# Reading the interface between a minibinder and a DUF4248 protein

Our starting design is a helical minibinder of 75 residues, set against an arginine-rich, largely helical surface of a DUF4248 domain-containing protein from Bacteroidaceae. The structures here are computed, so every effect on binding is a prediction rather than a measurement.

Target: MKENEHGDGEFRLRIYGKSELACLYFPDRSPETARRNLYRWMYRCPSIREGLAALGHDKHRKFFLKPEVEVIVRGLGEP

Starting design: QNLNIPVSPEFLAVMKPIAEEYYAFGISEEEAARRFRAAYRKFTGLTMTEEDLDDIFMAPEIYFAELEAKLKAQQ

In silico complex, binder last:
Amino acid sequence: MKENEHGDGEFRLRIYGKSELACLYFPDRSPETARRNLYRWMYRCPSIREGLAALGHDKHRKFFLKPEVEVIVRGLGEP
Amino acid sequence: QNLNIPVSPEFLAVMKPIAEEYYAFGISEEEAARRFRAAYRKFTGLTMTEEDLDDIFMAPEIYFAELEAKLKAQQ
Repeated sequence: MKENEHGDGEFRLRIYGKSELACLYFPDRSPETARRNLYRWMYRCPSIREGLAALGHDKHRKFFLKPEVEVIVRGLGEP
Repeated sequence: QNLNIPVSPEFLAVMKPIAEEYYAFGISEEEAARRFRAAYRKFTGLTMTEEDLDDIFMAPEIYFAELEAKLKAQQ
């Protein structure tokens, strides 16, 4: 599966830009709309809300840190 | 207060339902933004920036908890 990292890629747990991750979940939307929609879905999930709060999630930061990505993926599934 | 803005119970009472309706998928992002901007201007006298909007859209529970704490601290 080495050739798939550009086309469909296996999702990898790592740091992501917020718009970057959101566009994986919502590829048909603009980066801004995707990011806001991702947050809408994230905050419907109690485990994500509680997990991000426990991690001290910074709403001003442009990236999700790897532990934050783990919390999100556990709640929403992989994109 | 958390953005050097006046915070009142009336401001929160108007802003919170907008966020709730957006997160319930009851209104669009455009409609929510329009309502946020109007209420923010009305109660603070300030124009909401895209960054202010992102603060609410991205983490409304955190945003409003901070404002509530500031409101309580000034009482």

The binder's Tyr22 and Tyr23, in helix 1, and Phe25, in the following loop, cover the target around Arg40. From helices 2 and 3, Glu29, Glu50 and Asp54 form salt bridges with target Arg36, which the binder's Phe57 and Met58 also lean against. Farther along, binder Ala59 and Ile62 meet Lys59 in a target loop.

Each mutant carries one substitution in the binder and is compared with the current lead, the best design so far.

## Glu61Asp

Q: Relative to the starting design, would Glu61Asp be expected to raise or lower binding?

A: Lower it, most likely. Glu61, in helix 4, only grazes target Tyr43, yet with the shorter aspartate the binder cannot be placed reliably. So faint a contact does not explain the loss. Glutamate stays.

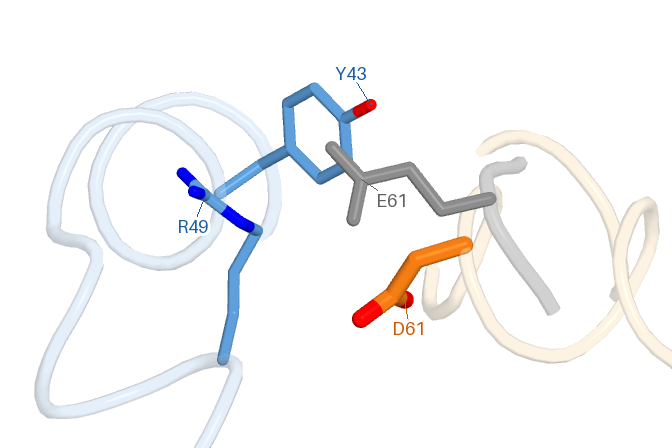
Glu61Asp near target Tyr43 and Arg49, with the old side chain gray, the new one orange and target residues blue. Only one of the repeated predictions is pictured each time, with dashes for its possible hydrogen bonds; only those that persist from model to model count as bonds in the text.

## Tyr63Leu

Q: Is Tyr63Leu favourable or unfavourable for binding?

A: Unfavourable, by prediction. Tyr63, in helix 4, brushes target Lys59, and the leucine mutant has no dependable placement. The ring may help support the binder's own fold, though that is an inference. We keep tyrosine.

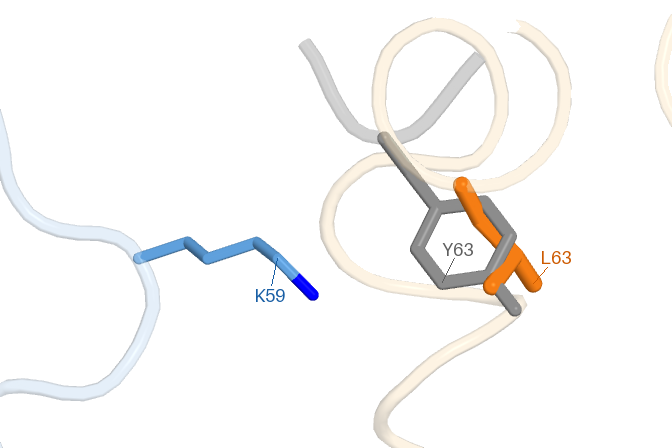
Tyr63Leu beside target Lys59.

## Ala24Glu

Q: Suppose we consider Ala24Glu. Is it worth it?

A: Probably not; binding is predicted to fall. Ala24, in helix 1, lies just within reach of target Arg44. An acid might seem a natural partner, but the modelled complex becomes uncertain, so a nearby opposite charge is no guarantee. The starting design remains the current lead.

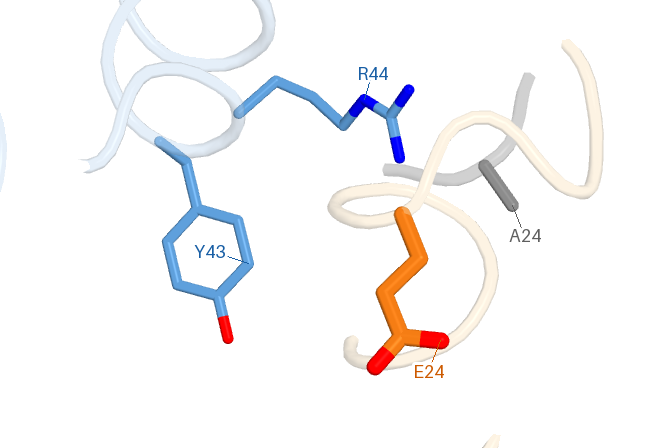
Ala24Glu with target Tyr43 and Arg44.

## Tyr22Ala

Q: Is there any binding penalty from Tyr22Ala?

A: None; the prediction is a bonus. Tyr22 hydrogen-bonds to the backbone of target Arg36 and rests against Arg40, whereas Ala22 bonds to Arg40 through its own backbone. Binder Tyr23 now reaches target Arg44, and binder Glu29 and Glu30 reach target Thr33, although the binder's Met58 and Ala59 give up contacts. Removing the ring plausibly lets the binder settle differently against the target helix. This mutant becomes the current lead.

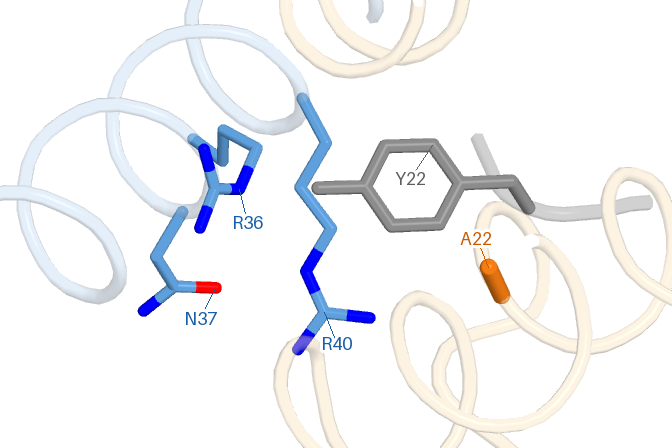
Tyr22Ala with target Arg36, Asn37 and Arg40.

## Glu61Tyr

Q: Compared with the current lead, does the Glu61Tyr version have improved binding?

A: No, predicted binding declines sharply. In the current lead, Glu61 lies against target Tyr43 and hydrogen-bonds to it. With tyrosine, no convincing arrangement emerges, perhaps because the bulky neutral ring fits poorly where an acid sat. We leave it behind.

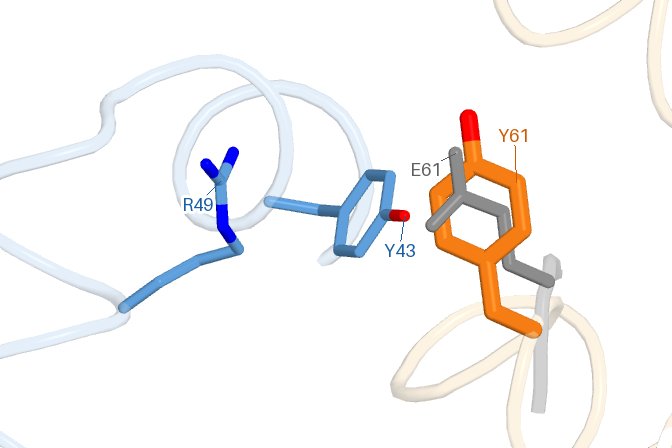
Glu61Tyr near target Tyr43 and Arg49.

## Phe25Glu

Q: Would you expect Phe25Glu to raise or lower binding?

A: Lower it, most likely, and by a lot. Phe25 nestles against target Arg40, Trp41 and Arg44, while the glutamate mutant cannot be positioned with confidence. Arginines offer flat faces and hydrocarbon stems as well as charge, and beside a tryptophan they probably suit a ring better than an acid. Phenylalanine stays.

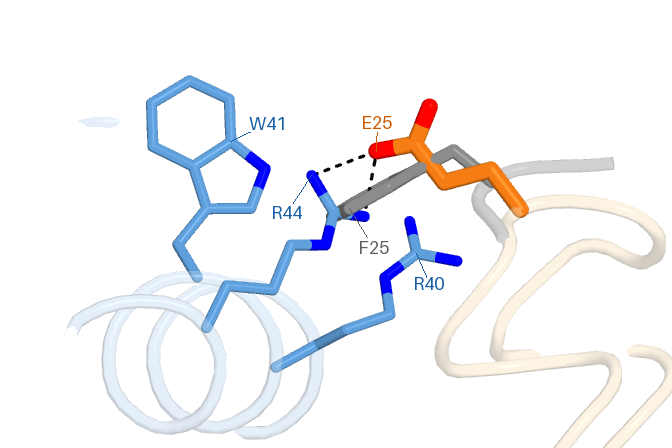
Phe25Glu with target Arg40, Trp41 and Arg44.

## Glu61Asp with Ala22 in place

Q: In the current lead, is Glu61Asp favourable or unfavourable?

A: Favourable, as modelled. Asp61 stays against target Tyr43 without glutamate's hydrogen bond, and binder Glu29 loses its salt bridge to target Arg36. Those changes do not explain a gain. The same substitution fares worse in the starting design, so its effect appears to depend on the seating that comes with Ala22. The current lead now carries Tyr22Ala and Glu61Asp.

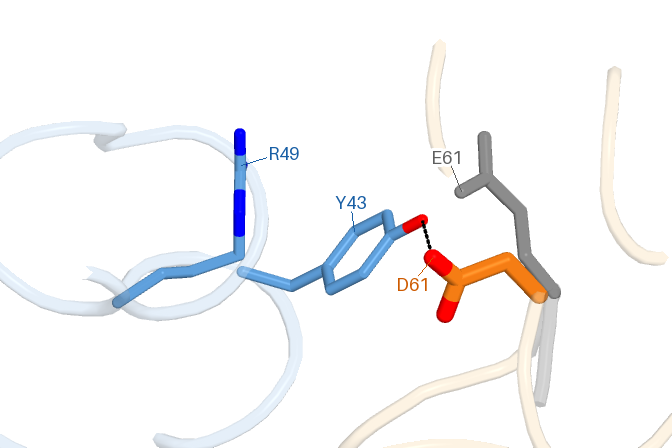
Glu61Asp alongside target Tyr43 and Arg49.

## Phe25Glu with Ala22 and Asp61 in place

Q: What about Phe25Glu on this background? Is it worth making?

A: Probably not; binding is predicted to fall steeply. Glu25 touches target Arg44 and forms a salt bridge with it, but the ring's packing against target Arg40 and Trp41 is gone. The backbone of binder Ile27 also loses its hydrogen bond to Arg40. Charge pairing apparently cannot repay these losses, and the current lead stands.

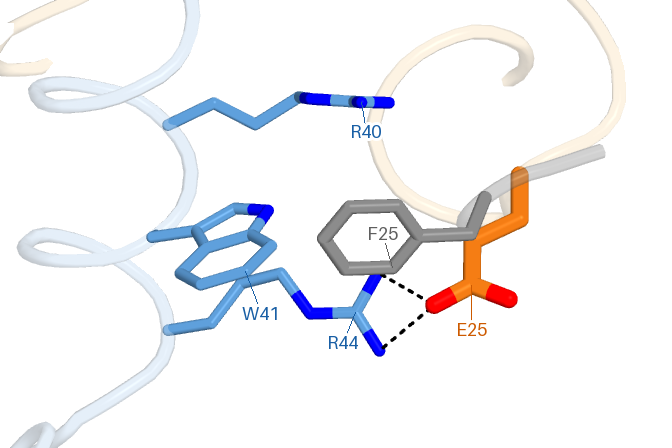
Phe25Glu beside the target's Arg40, Trp41 and Arg44.

## Glu50Gln

Q: Does Glu50Gln carry any binding penalty?

A: Yes, a penalty is predicted. Glu50 has a salt bridge and a backbone hydrogen bond with target Arg36. Glutamine, similar in size but neutral, offers hydrogen bonding alone. Binder Glu29 recovers its salt bridge to that arginine without rescuing the mutant, which suggests that charge matters at position 50 itself. We keep glutamate.

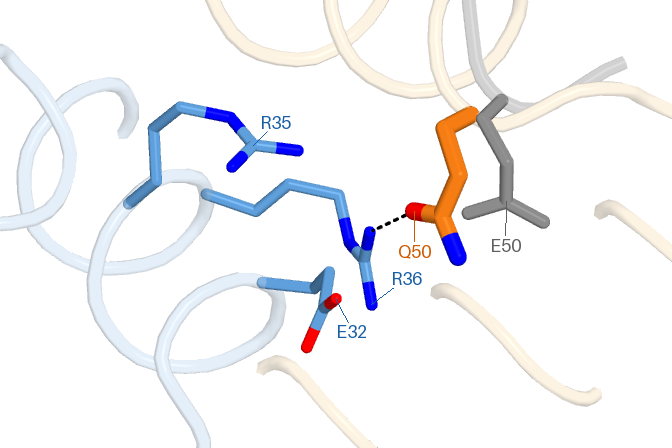
Glu50Gln with target Glu32, Arg35 and Arg36.

## Glu51Ala

Q: Can you tell me whether Glu51Ala improves on the current lead?

A: No, computed binding declines. Glu51, in helix 3, makes glancing contact with target His60, and alanine holds no lasting contact with the target. Losing an acid near a basic surface may contribute, but the contacts say little. Glu51 is retained.

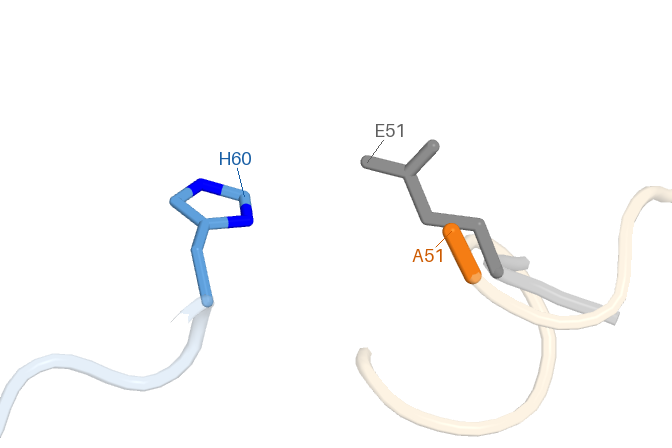
Glu51Ala near target His60.

## Asp54Trp

Q: Should Asp54Trp raise or lower binding relative to the current lead?

A: Lower it greatly, the prediction says. Asp54 pairs with the charges of target Arg35 and Arg36 and sits against Tyr39. The tryptophan mutant has no trustworthy placement. Lost charge and added bulk are both plausible causes, and this mutant cannot separate them. Aspartate stays.

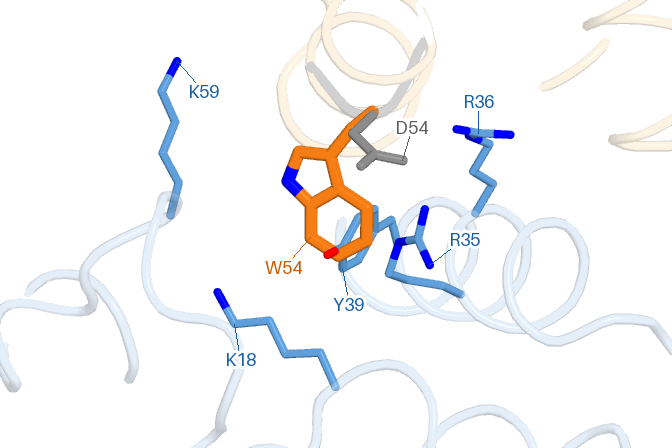
Asp54Trp laid onto the earlier design's pose, with target Lys18, Arg35, Arg36, Tyr39 and Lys59.

## Phe25Lys

Q: Would you call Phe25Lys favourable or unfavourable?

A: Strongly unfavourable, as predicted. Lysine keeps contact with target Arg44 but puts a positive charge beside it and abandons Arg40 and Trp41. Since either charge fares badly at binder position 25, the missing ring is the likeliest common cause. We keep Phe25.

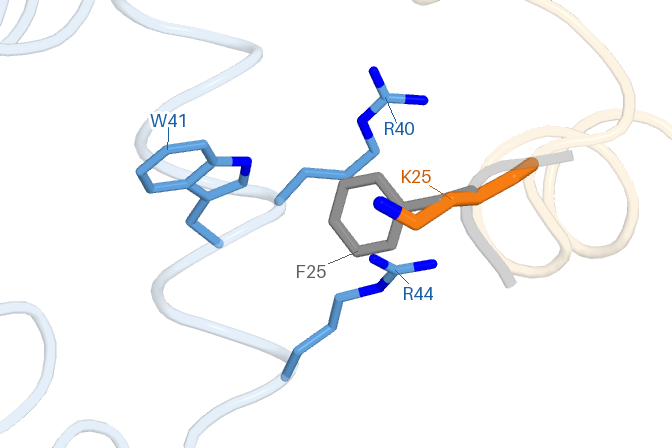
Phe25Lys with target Arg40, Trp41 and Arg44.

## Phe57Val

Q: Consider Phe57Val. Is that worth it?

A: Probably not; a large drop in binding is predicted. Phe57 reaches from helix 3 to target Arg36 and Tyr39, and with valine the binder's position becomes uncertain. Valine is hydrophobic too, but probably too short for that gap, and its branching suits helices less well. The current lead is unchanged.

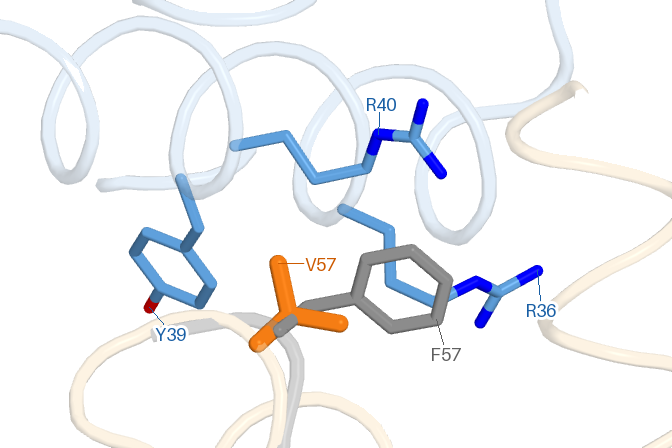
Phe57Val with target Arg36, Tyr39 and Arg40.

## Leu53Arg

Q: Any binding penalty from Leu53Arg?

A: Yes, a heavy one is expected. Leu53, in helix 3, gives target Arg36 a nonpolar surface to lie on. The mutant yields no reliable complex, plausibly because it replaces that surface with a long side chain that repels the target's arginine. Leucine stays.

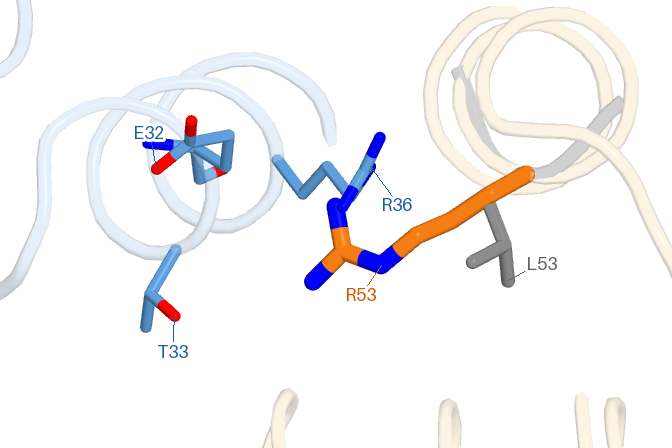
Leu53Arg laid onto the earlier design's pose, with target Glu32, Thr33 and Arg36.

## Arg37Glu

Q: Does the Arg37Glu version bind better than the current lead?

A: No, predicted binding is on a par. Binder Arg37, in helix 2, sits near the like charge of target Arg36. Glutamate removes that pairing but makes no persistent contact, while binder Glu50 now lies near another acid, target Glu32. The effects may offset each other. We stay with Arg37.

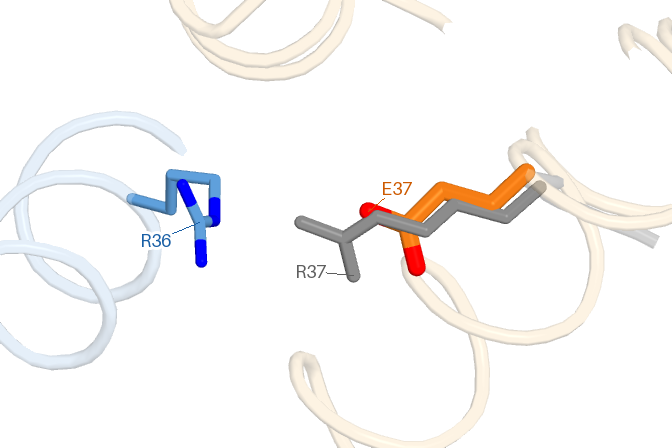
Arg37Glu near target Arg36.

## Tyr23Trp

Q: Would Tyr23Trp be expected to raise or lower binding?

A: Raise it, most likely. Tyr23 rests against target Tyr43 and Arg44. Tryptophan keeps those contacts, extends to target Arg40 and hydrogen-bonds to its backbone. The broader ring, with its NH donor, seems well matched to this patch. Trp23 joins Ala22 and Asp61 in the current lead.

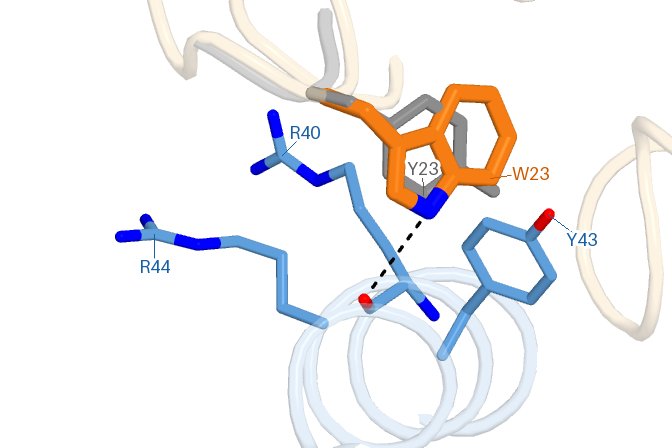
Tyr23Trp with target Arg40, Tyr43 and Arg44.

## Ala33Val

Q: Is Ala33Val favourable or unfavourable for binding?

A: Neither; it looks neutral in the model. Ala33, in helix 2, has no consistent contact with the target, and valine only skims target Arg36. Meanwhile, binder Trp23 loses its hydrogen bond to the backbone of target Arg40. The extra bulk seems to buy little and is not carried forward.

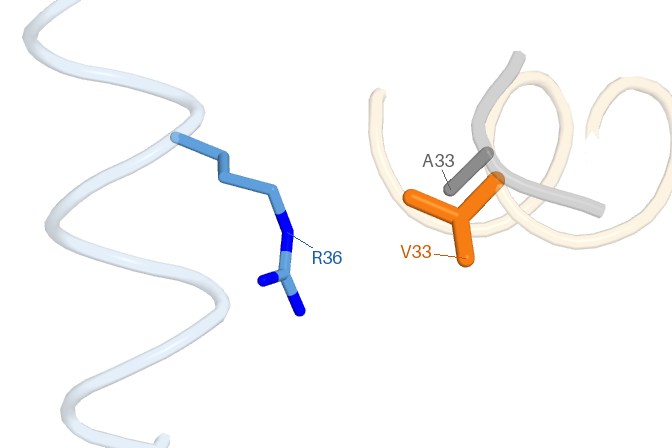
Ala33Val beside target Arg36.

## Ala59Tyr

Q: How about Ala59Tyr? Is it worth making?

A: Probably, yes. A gain in binding is predicted. Ala59, in the loop between helices 3 and 4, scarcely reaches target Tyr43. Tyrosine lies against the target's His57 and Lys59 and hydrogen-bonds to the histidine. Binder Met58 gains contact with target Lys18, while Asp61 loses a hydrogen bond to target Tyr43 that it makes in the Trp23 design. Engaging the target loop appears to outweigh that loss, and this mutant becomes the current lead.

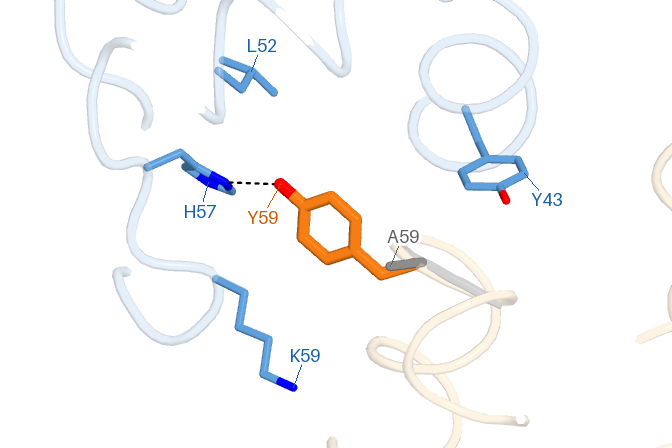
Ala59Tyr with target Tyr43, Leu52, His57 and Lys59.

## Ala22Thr

Q: Is there a binding penalty from Ala22Thr?

A: None is predicted, and no bonus either. Threonine preserves the backbone hydrogen bond to target Arg40 and adds some packing against it. A modest side chain seems to be tolerated here without adding much. Alanine stays.

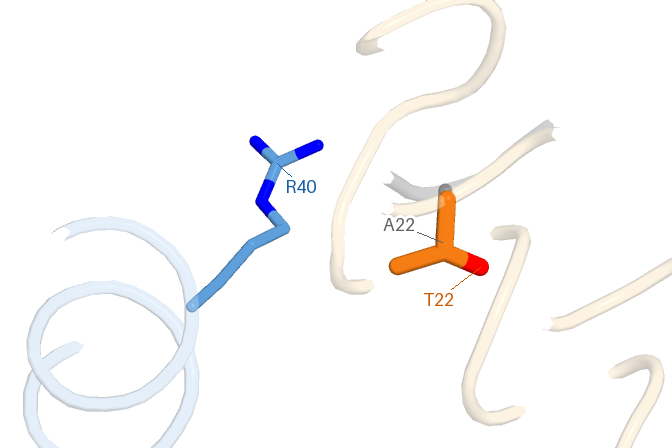
Ala22Thr beside target Arg40.

## What this target wants from a binder

The best design overall combines Tyr22Ala, Tyr23Trp, Ala59Tyr and Glu61Asp. Its interface is modelled with confidence, and its predicted binding is far better than that of the starting design.

Final design: QNLNIPVSPEFLAVMKPIAEEAWAFGISEEEAARRFRAAYRKFTGLTMTEEDLDDIFMYPDIYFAELEAKLKAQQ

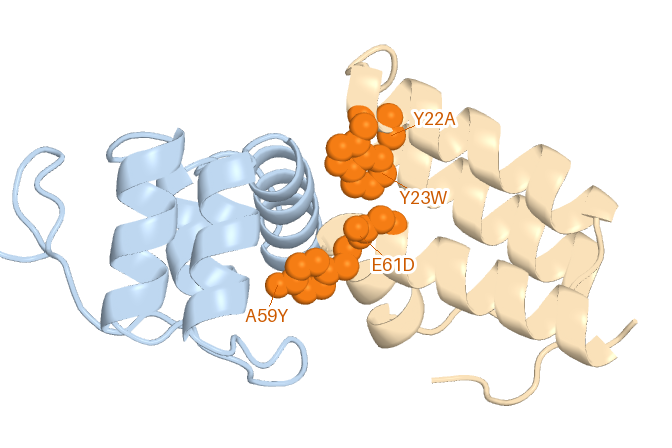
The whole final complex, with the target pale blue, the binder pale orange and side chains that differ from the start as orange spheres.

Around target Arg40, Trp41, Tyr43 and Arg44, the predictions favour aromatic rings: tryptophan at binder position 23 and phenylalanine at 25. Beside them they favour a small residue at 22, alanine or threonine, with the backbones of binder residues 22 and 27 hydrogen-bonding to target Arg40.

Around target Arg35, Arg36 and Tyr39, they favour charge and packing together. The binder's Glu50 and Asp54 supply the acids, while Leu53 and Phe57 supply the nonpolar surface. Toward the target loop, they favour binder Tyr59 against His57 and Lys59, and binder Glu51 near His60. Aspartate at binder position 61 suits target Tyr43, though its advantage appears only with Ala22 in place.

The predictions argue most strongly against either charge at binder position 25, arginine at 53, tryptophan at 54, valine at 57 and tyrosine at 61. In the starting design they also disfavour glutamate at 24 and leucine at 63. Although this surface is rich in positive charge, adding an acid at 24, 25 or 37 brings no predicted gain. What the predictions favour is a binder that lays rings and nonpolar side chains against the arginines and keeps its acids where they can pair without displacing that packing.